# A nanobody at the loops and strands of a lipoprotein

An isoleucine on a loop of the target, a lipoprotein, was the landmark of this site: both the framework and CDR3 of the starting nanobody gathered around it. Nearby, CDR2 covered a largely nonpolar surface formed by strands, loops and part of a helix. All structures and binding effects described here were computed rather than measured, and they may be mistaken.

Target sequence: MTEPLTTDQERAELLAHGQSRAAGLAIDPLPVVRLFTPDAHATWLLASLDPADGDTAWGVMDVGIGMPELGQIKLSDLASIVGPNKQPVMRDRYFKAVRPLSEYLRLAQENGSIVD

Starting nanobody: EVQLVESGGGLVQPGGSLTLSCAASGFSVSNANTAWYRQAPGKKRELVAFILSNGFPWYMDSVKGRFTISRDNAKNSVYLQMNSLRAEDTAVYYCAALDLLTKEVSWGQGTLVTVSS

Residues are numbered sequentially along each chain, without an antibody scheme, which makes the landmark target I65. Each trial mutated the parent, the best design up to that point, and was compared with it.

## CDR2 and its surroundings

In the first trial, F56->V was expected to weaken binding greatly. The binder's F56 had rested against target I73, D77 and I81, whereas the variant could not be placed reliably on the target. A short, branched valine probably could not span the surface that the ring had covered.

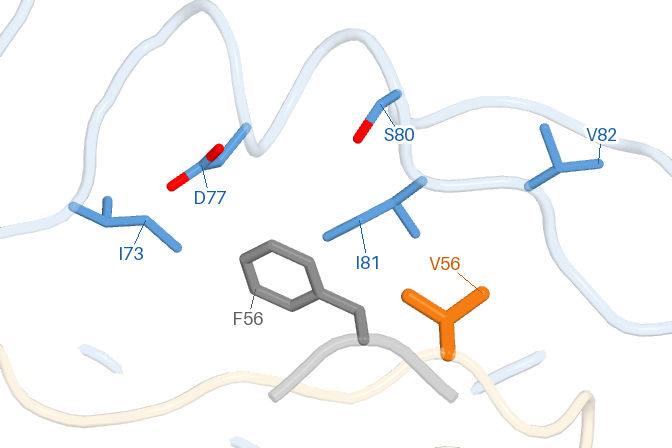
Binder mutation F56->V beside target I73, D77 and I81, with the old side chain in gray, the new one in orange and target residues in blue. Here and below, any dashes link polar atoms that lie close in one sampled model; only those that persist from model to model count as bonds in the text.

The predicted interaction between the target and the F50->L variant suffered badly. The binder's F50 had lain against target V63. Leucine reached both V63 and M61, although binder N54 stopped packing against target V82. These contacts hardly explained so large a loss, but the ring may have helped to shape CDR2.

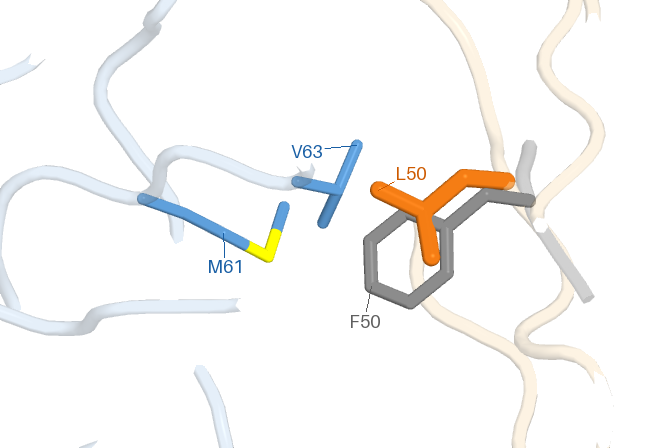
Binder mutation F50->L beside target M61 and V63.

When N54->V was introduced, the prediction was tighter binding. The binder's asparagine had packed against target V82 and hydrogen-bonded to its backbone. Valine gave up that bond and lay along the target loop at V82, G83 and P84, a broader fit that may have compensated in this parent. The variant became the new parent.

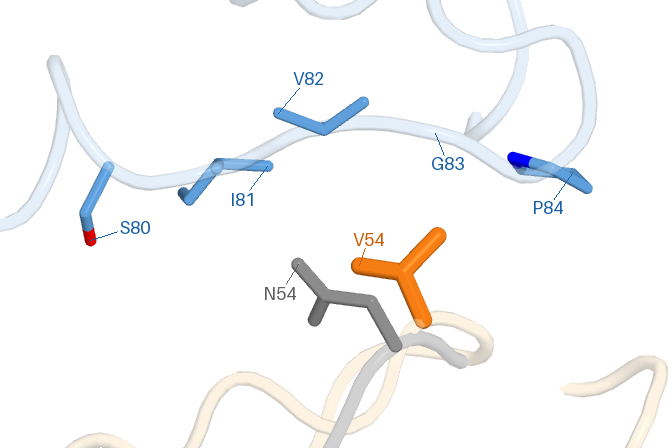
Binder mutation N54->V beside target residues S80 to P84.

The computed verdict on T34->S was essentially unchanged binding. Threonine and serine at this CDR1 position both merely grazed target I65, so the lost methyl group apparently contributed little. The parent kept its threonine.

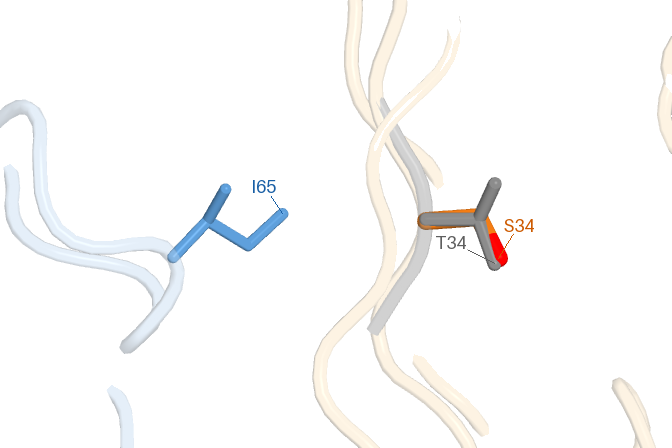
Binder mutation T34->S beside target I65.

F50->M/A97->W was expected to weaken binding severely. In the parent, binder F50 met target M61 and V63, while A97 in CDR3 only brushed target I65. No dependable bound arrangement emerged for the variant. Either exchanging a rigid ring for a flexible chain or putting a large indole in place of a methyl group could have been responsible.

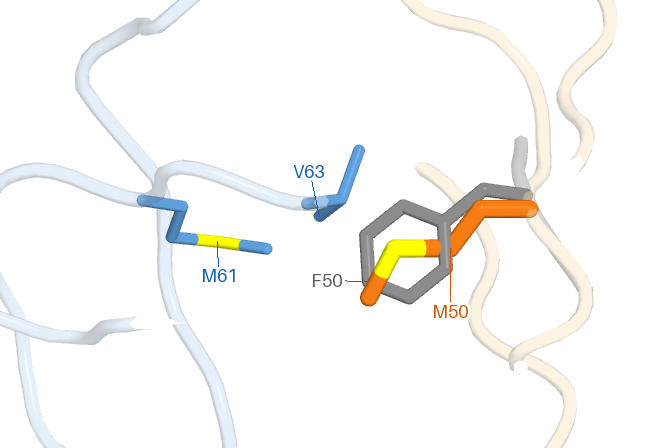
Binder mutation F50->M beside target M61 and V63.

The modelled interaction between the target and the F56->W variant suffered. Tryptophan met target I73, D77 and I81 just as phenylalanine had, so the contacts did not explain the decline. Together with the valine result, it suggested a site suited to a ring of phenylalanine's size.

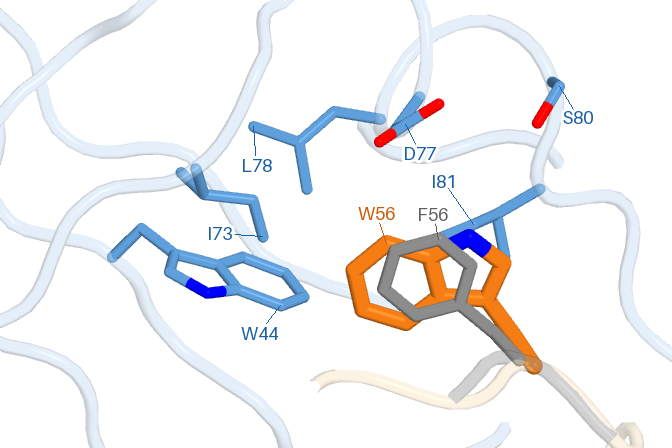
Binder mutation F56->W among target W44, I73, D77, L78 and I81.

With W58->I introduced, the prediction was far looser binding. The binder's tryptophan had covered target M61 and I73 and hydrogen-bonded to the backbone of Q72. Isoleucine, whose side chain cannot donate such a bond, retained only I73. Binder L52 also lost target V63, and binder F56 lost target I73, which suggested that the indole helped to seat the whole CDR2 face.

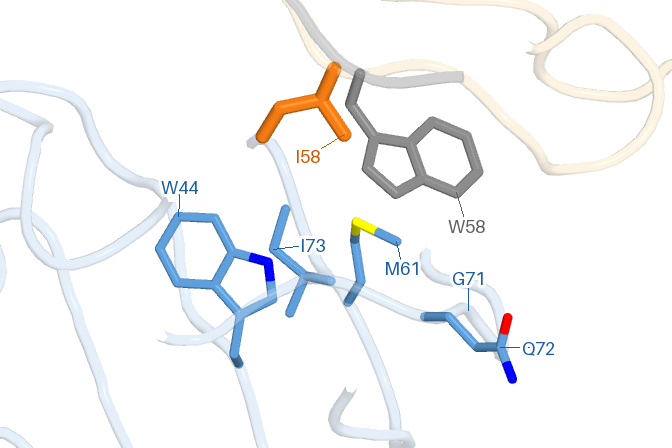
Binder mutation W58->I beside target M61, Q72 and I73.

## CDR3 and the adjoining loops

The computed verdict on A97->I/L100->Y was sharply reduced binding. Binder A97 had grazed target I65, but isoleucine found no stable partner. Binder L100 had touched target A40 and H41, whereas tyrosine kept only H41, and binder L98 lost its own contact with that histidine. The added bulk may have displaced CDR3, though neither mutation could be blamed alone.

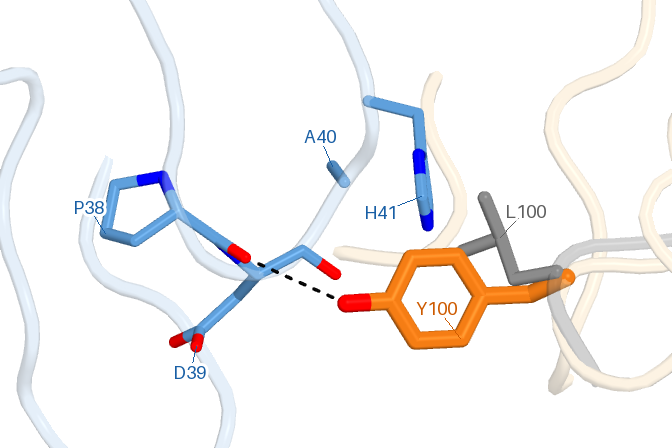
Binder mutation L100->Y beside target D39, A40 and H41.

V54->I/F56->Y was expected to weaken binding. At binder position 54, contact shifted from target V82, G83 and P84 to I81 and G83, while the tyrosine kept phenylalanine's partners, target I73, D77 and I81. A hydroxyl group can be costly to bury against nonpolar side chains, but its effect was not separated from that of the isoleucine.

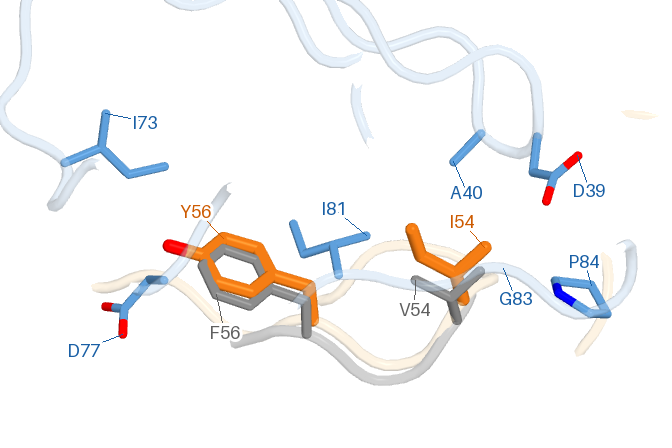
Binder mutations V54->I/F56->Y beside target I73, D77, I81, G83 and P84.

The predicted interaction between the target and the A35->W variant suffered heavily. The CDR1 alanine had made only glancing contact with target I65, and with tryptophan the nanobody had no well-defined position on the target. There was probably too little room beside that loop for so large a side chain.

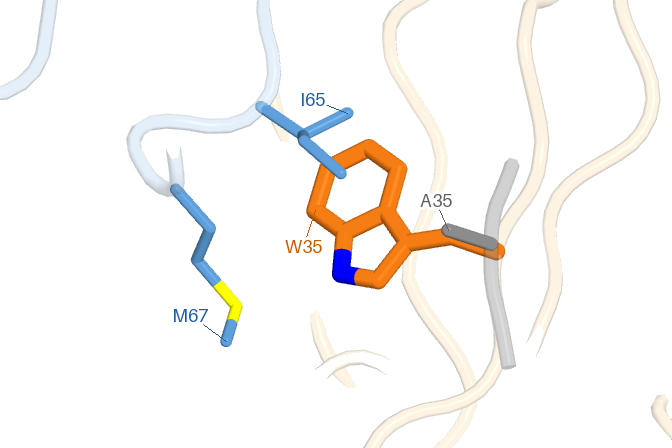
Binder mutation A35->W beside target I65 and M67.

Introducing L100->A gave tighter predicted binding. The binder's leucine had leaned on target A40 and H41, whereas alanine hydrogen-bonded to H41 through its own backbone. Binder L52 gained contact with target A40 and A42, although binder V54 lost target P84. The smaller side chain may have let the nanobody settle closer, a reading compatible with the earlier loss in the tyrosine-containing pair. This variant became the parent, carrying V54 and A100.

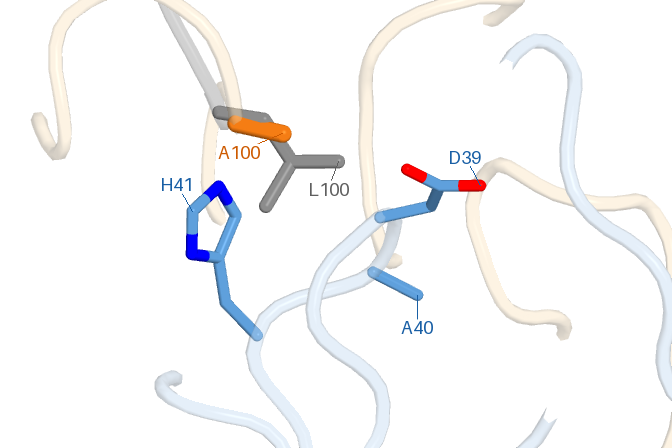
Binder mutation L100->A beside target D39, A40 and H41.

The modelled verdict on L98->A/V105->W was reduced binding. Binder position 98 exchanged target G64 for I65, and tryptophan at 105 added target G66 to the valine's contact with I65. Elsewhere, binder V54 gained target D39, but framework Y37 lost target I65. Either the smaller residue at 98 or a disturbance of framework packing by the tryptophan could have outweighed the new contacts.

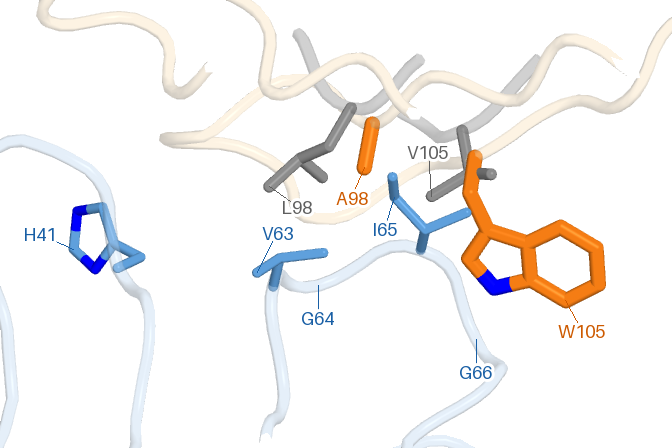
Binder mutations L98->A/V105->W beside target H41, G64, I65 and G66.

V54->I/L98->F was expected to improve binding. Binder V54, by now touching target A40 and G83, gave way to an isoleucine against T37, A40 and I81. Where binder L98 had met only target G64, phenylalanine stretched across H41, G64 and I65, and binder F56 also gained target L78. A flat ring plausibly suited the exposed backbone at the glycine, although this trial alone could not divide the credit. Both mutations passed into the new parent.

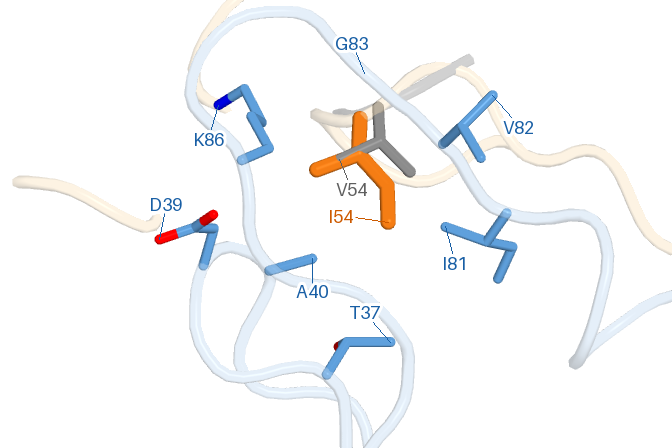
Binder mutation V54->I beside target T37, A40, I81 and G83.

## CDR1 and the surface around target A40

The predicted interaction between the target and the T34->S/T102->S variant was largely unaffected. Binder position 34 still only skimmed target I65, and position 102 had no persistent target contact with either side chain. Neither methyl group seemed to matter, and the parent was retained.

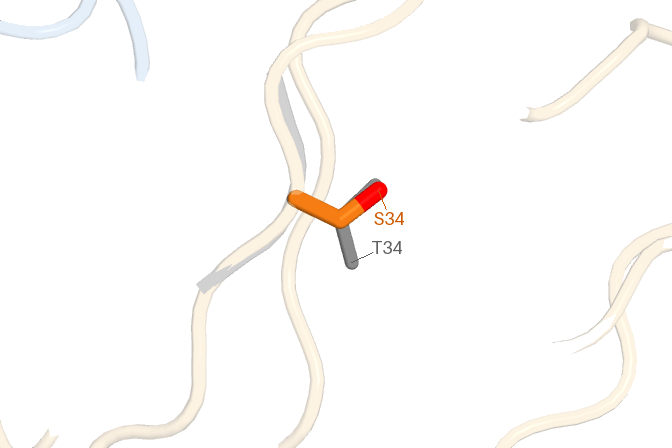
Binder mutation T34->S, with no target residue near enough to be drawn.

When I54->N was introduced, predicted binding held about steady. The restored asparagine kept target A40 but lacked the isoleucine's contacts with T37 and I81. Nonpolar packing at binder position 54 thus appeared dispensable in this parent, despite the earlier gain with valine, which pointed to F98 as the likelier source of the preceding improvement. The parent kept I54.

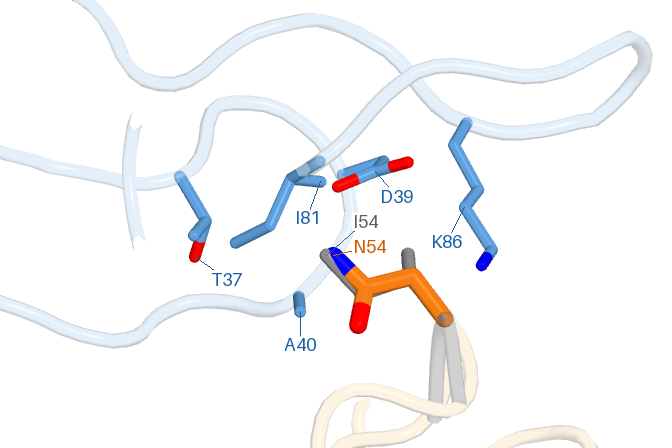
Binder mutation I54->N beside target T37, A40 and I81.

The computed verdict on N33->R was greatly reduced binding. N33 in CDR1 had bridged target loops by hydrogen-bonding to the backbones of A40 and V63, and the arginine variant yielded no trustworthy complex. A long, charged side chain probably could not fit where the compact amide had.

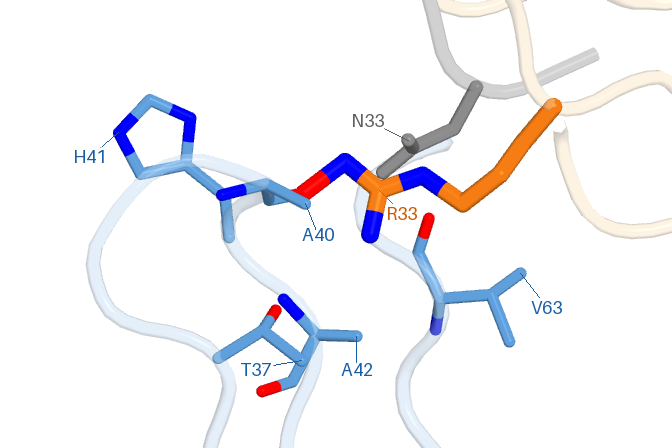
Binder mutation N33->R beside target A40, H41, A42 and V63.

F98->N was expected to weaken binding. The binder's asparagine stayed against target G64 and formed a hydrogen bond to its backbone, but lost the ring's contacts with H41 and I65. Broad coverage appeared to be worth more here than the added polar bond, consistent with the leucine and alanine variants. The mutation was not carried forward.

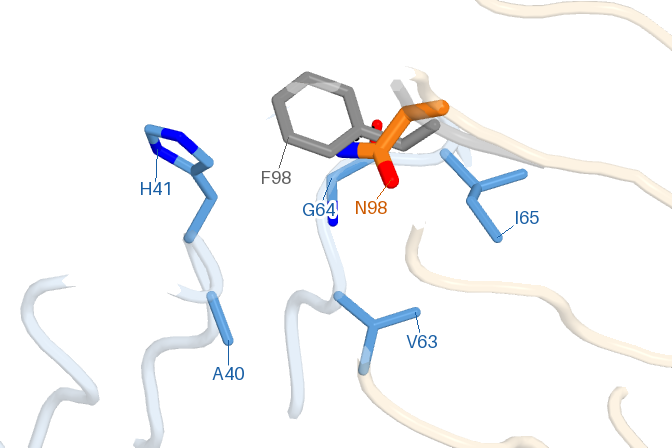
Binder mutation F98->N beside target H41, G64 and I65.

## The interface as a whole

The best design carried N54->I/L98->F/L100->A relative to the start. It was predicted to bind far better than the starting nanobody, and its interface was modelled with confidence.

Final nanobody: EVQLVESGGGLVQPGGSLTLSCAASGFSVSNANTAWYRQAPGKKRELVAFILSIGFPWYMDSVKGRFTISRDNAKNSVYLQMNSLRAEDTAVYYCAAFDALTKEVSWGQGTLVTVSS

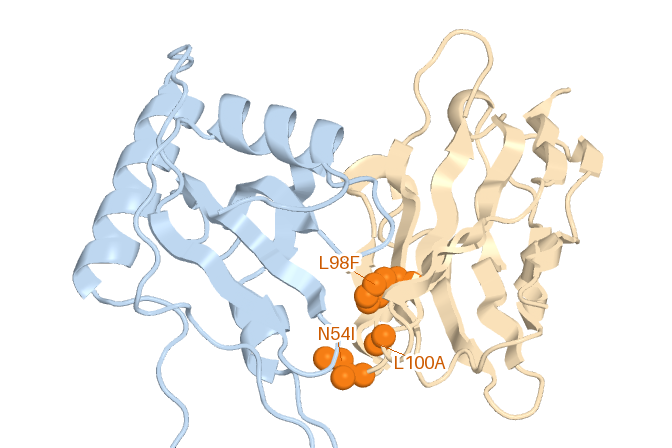
The whole final complex, with the target in pale blue, the binder in pale orange and the side chains of N54->I/L98->F/L100->A as orange spheres.

The predictions favored a binder with an aromatic CDR2 face: F50 against target M61 and V63, F56 against target I73, D77, L78 and I81, and W58 covering target M61 and I73 while bonding to the backbone of Q72. They also favored the compact amide of binder N33 between target A40 and V63. In CDR3, the preferred combination was a phenyl ring at 98, across target H41, G64 and I65, with a small residue at 100. Binder position 54 accepted polar or nonpolar side chains depending on its surroundings, and positions 34 and 102 tolerated serine. Framework Y37, R45 and W107 lined the target loop bearing I65 and M67, but were never mutated.

The changes to avoid, on these predictions, were removing or enlarging the CDR2 rings, placing arginine at binder position 33 or asparagine at 98, and crowding target I65 with a large side chain at binder position 35. Extra bulk at binder positions 97 and 105 also accompanied losses, although it was tested only alongside other mutations.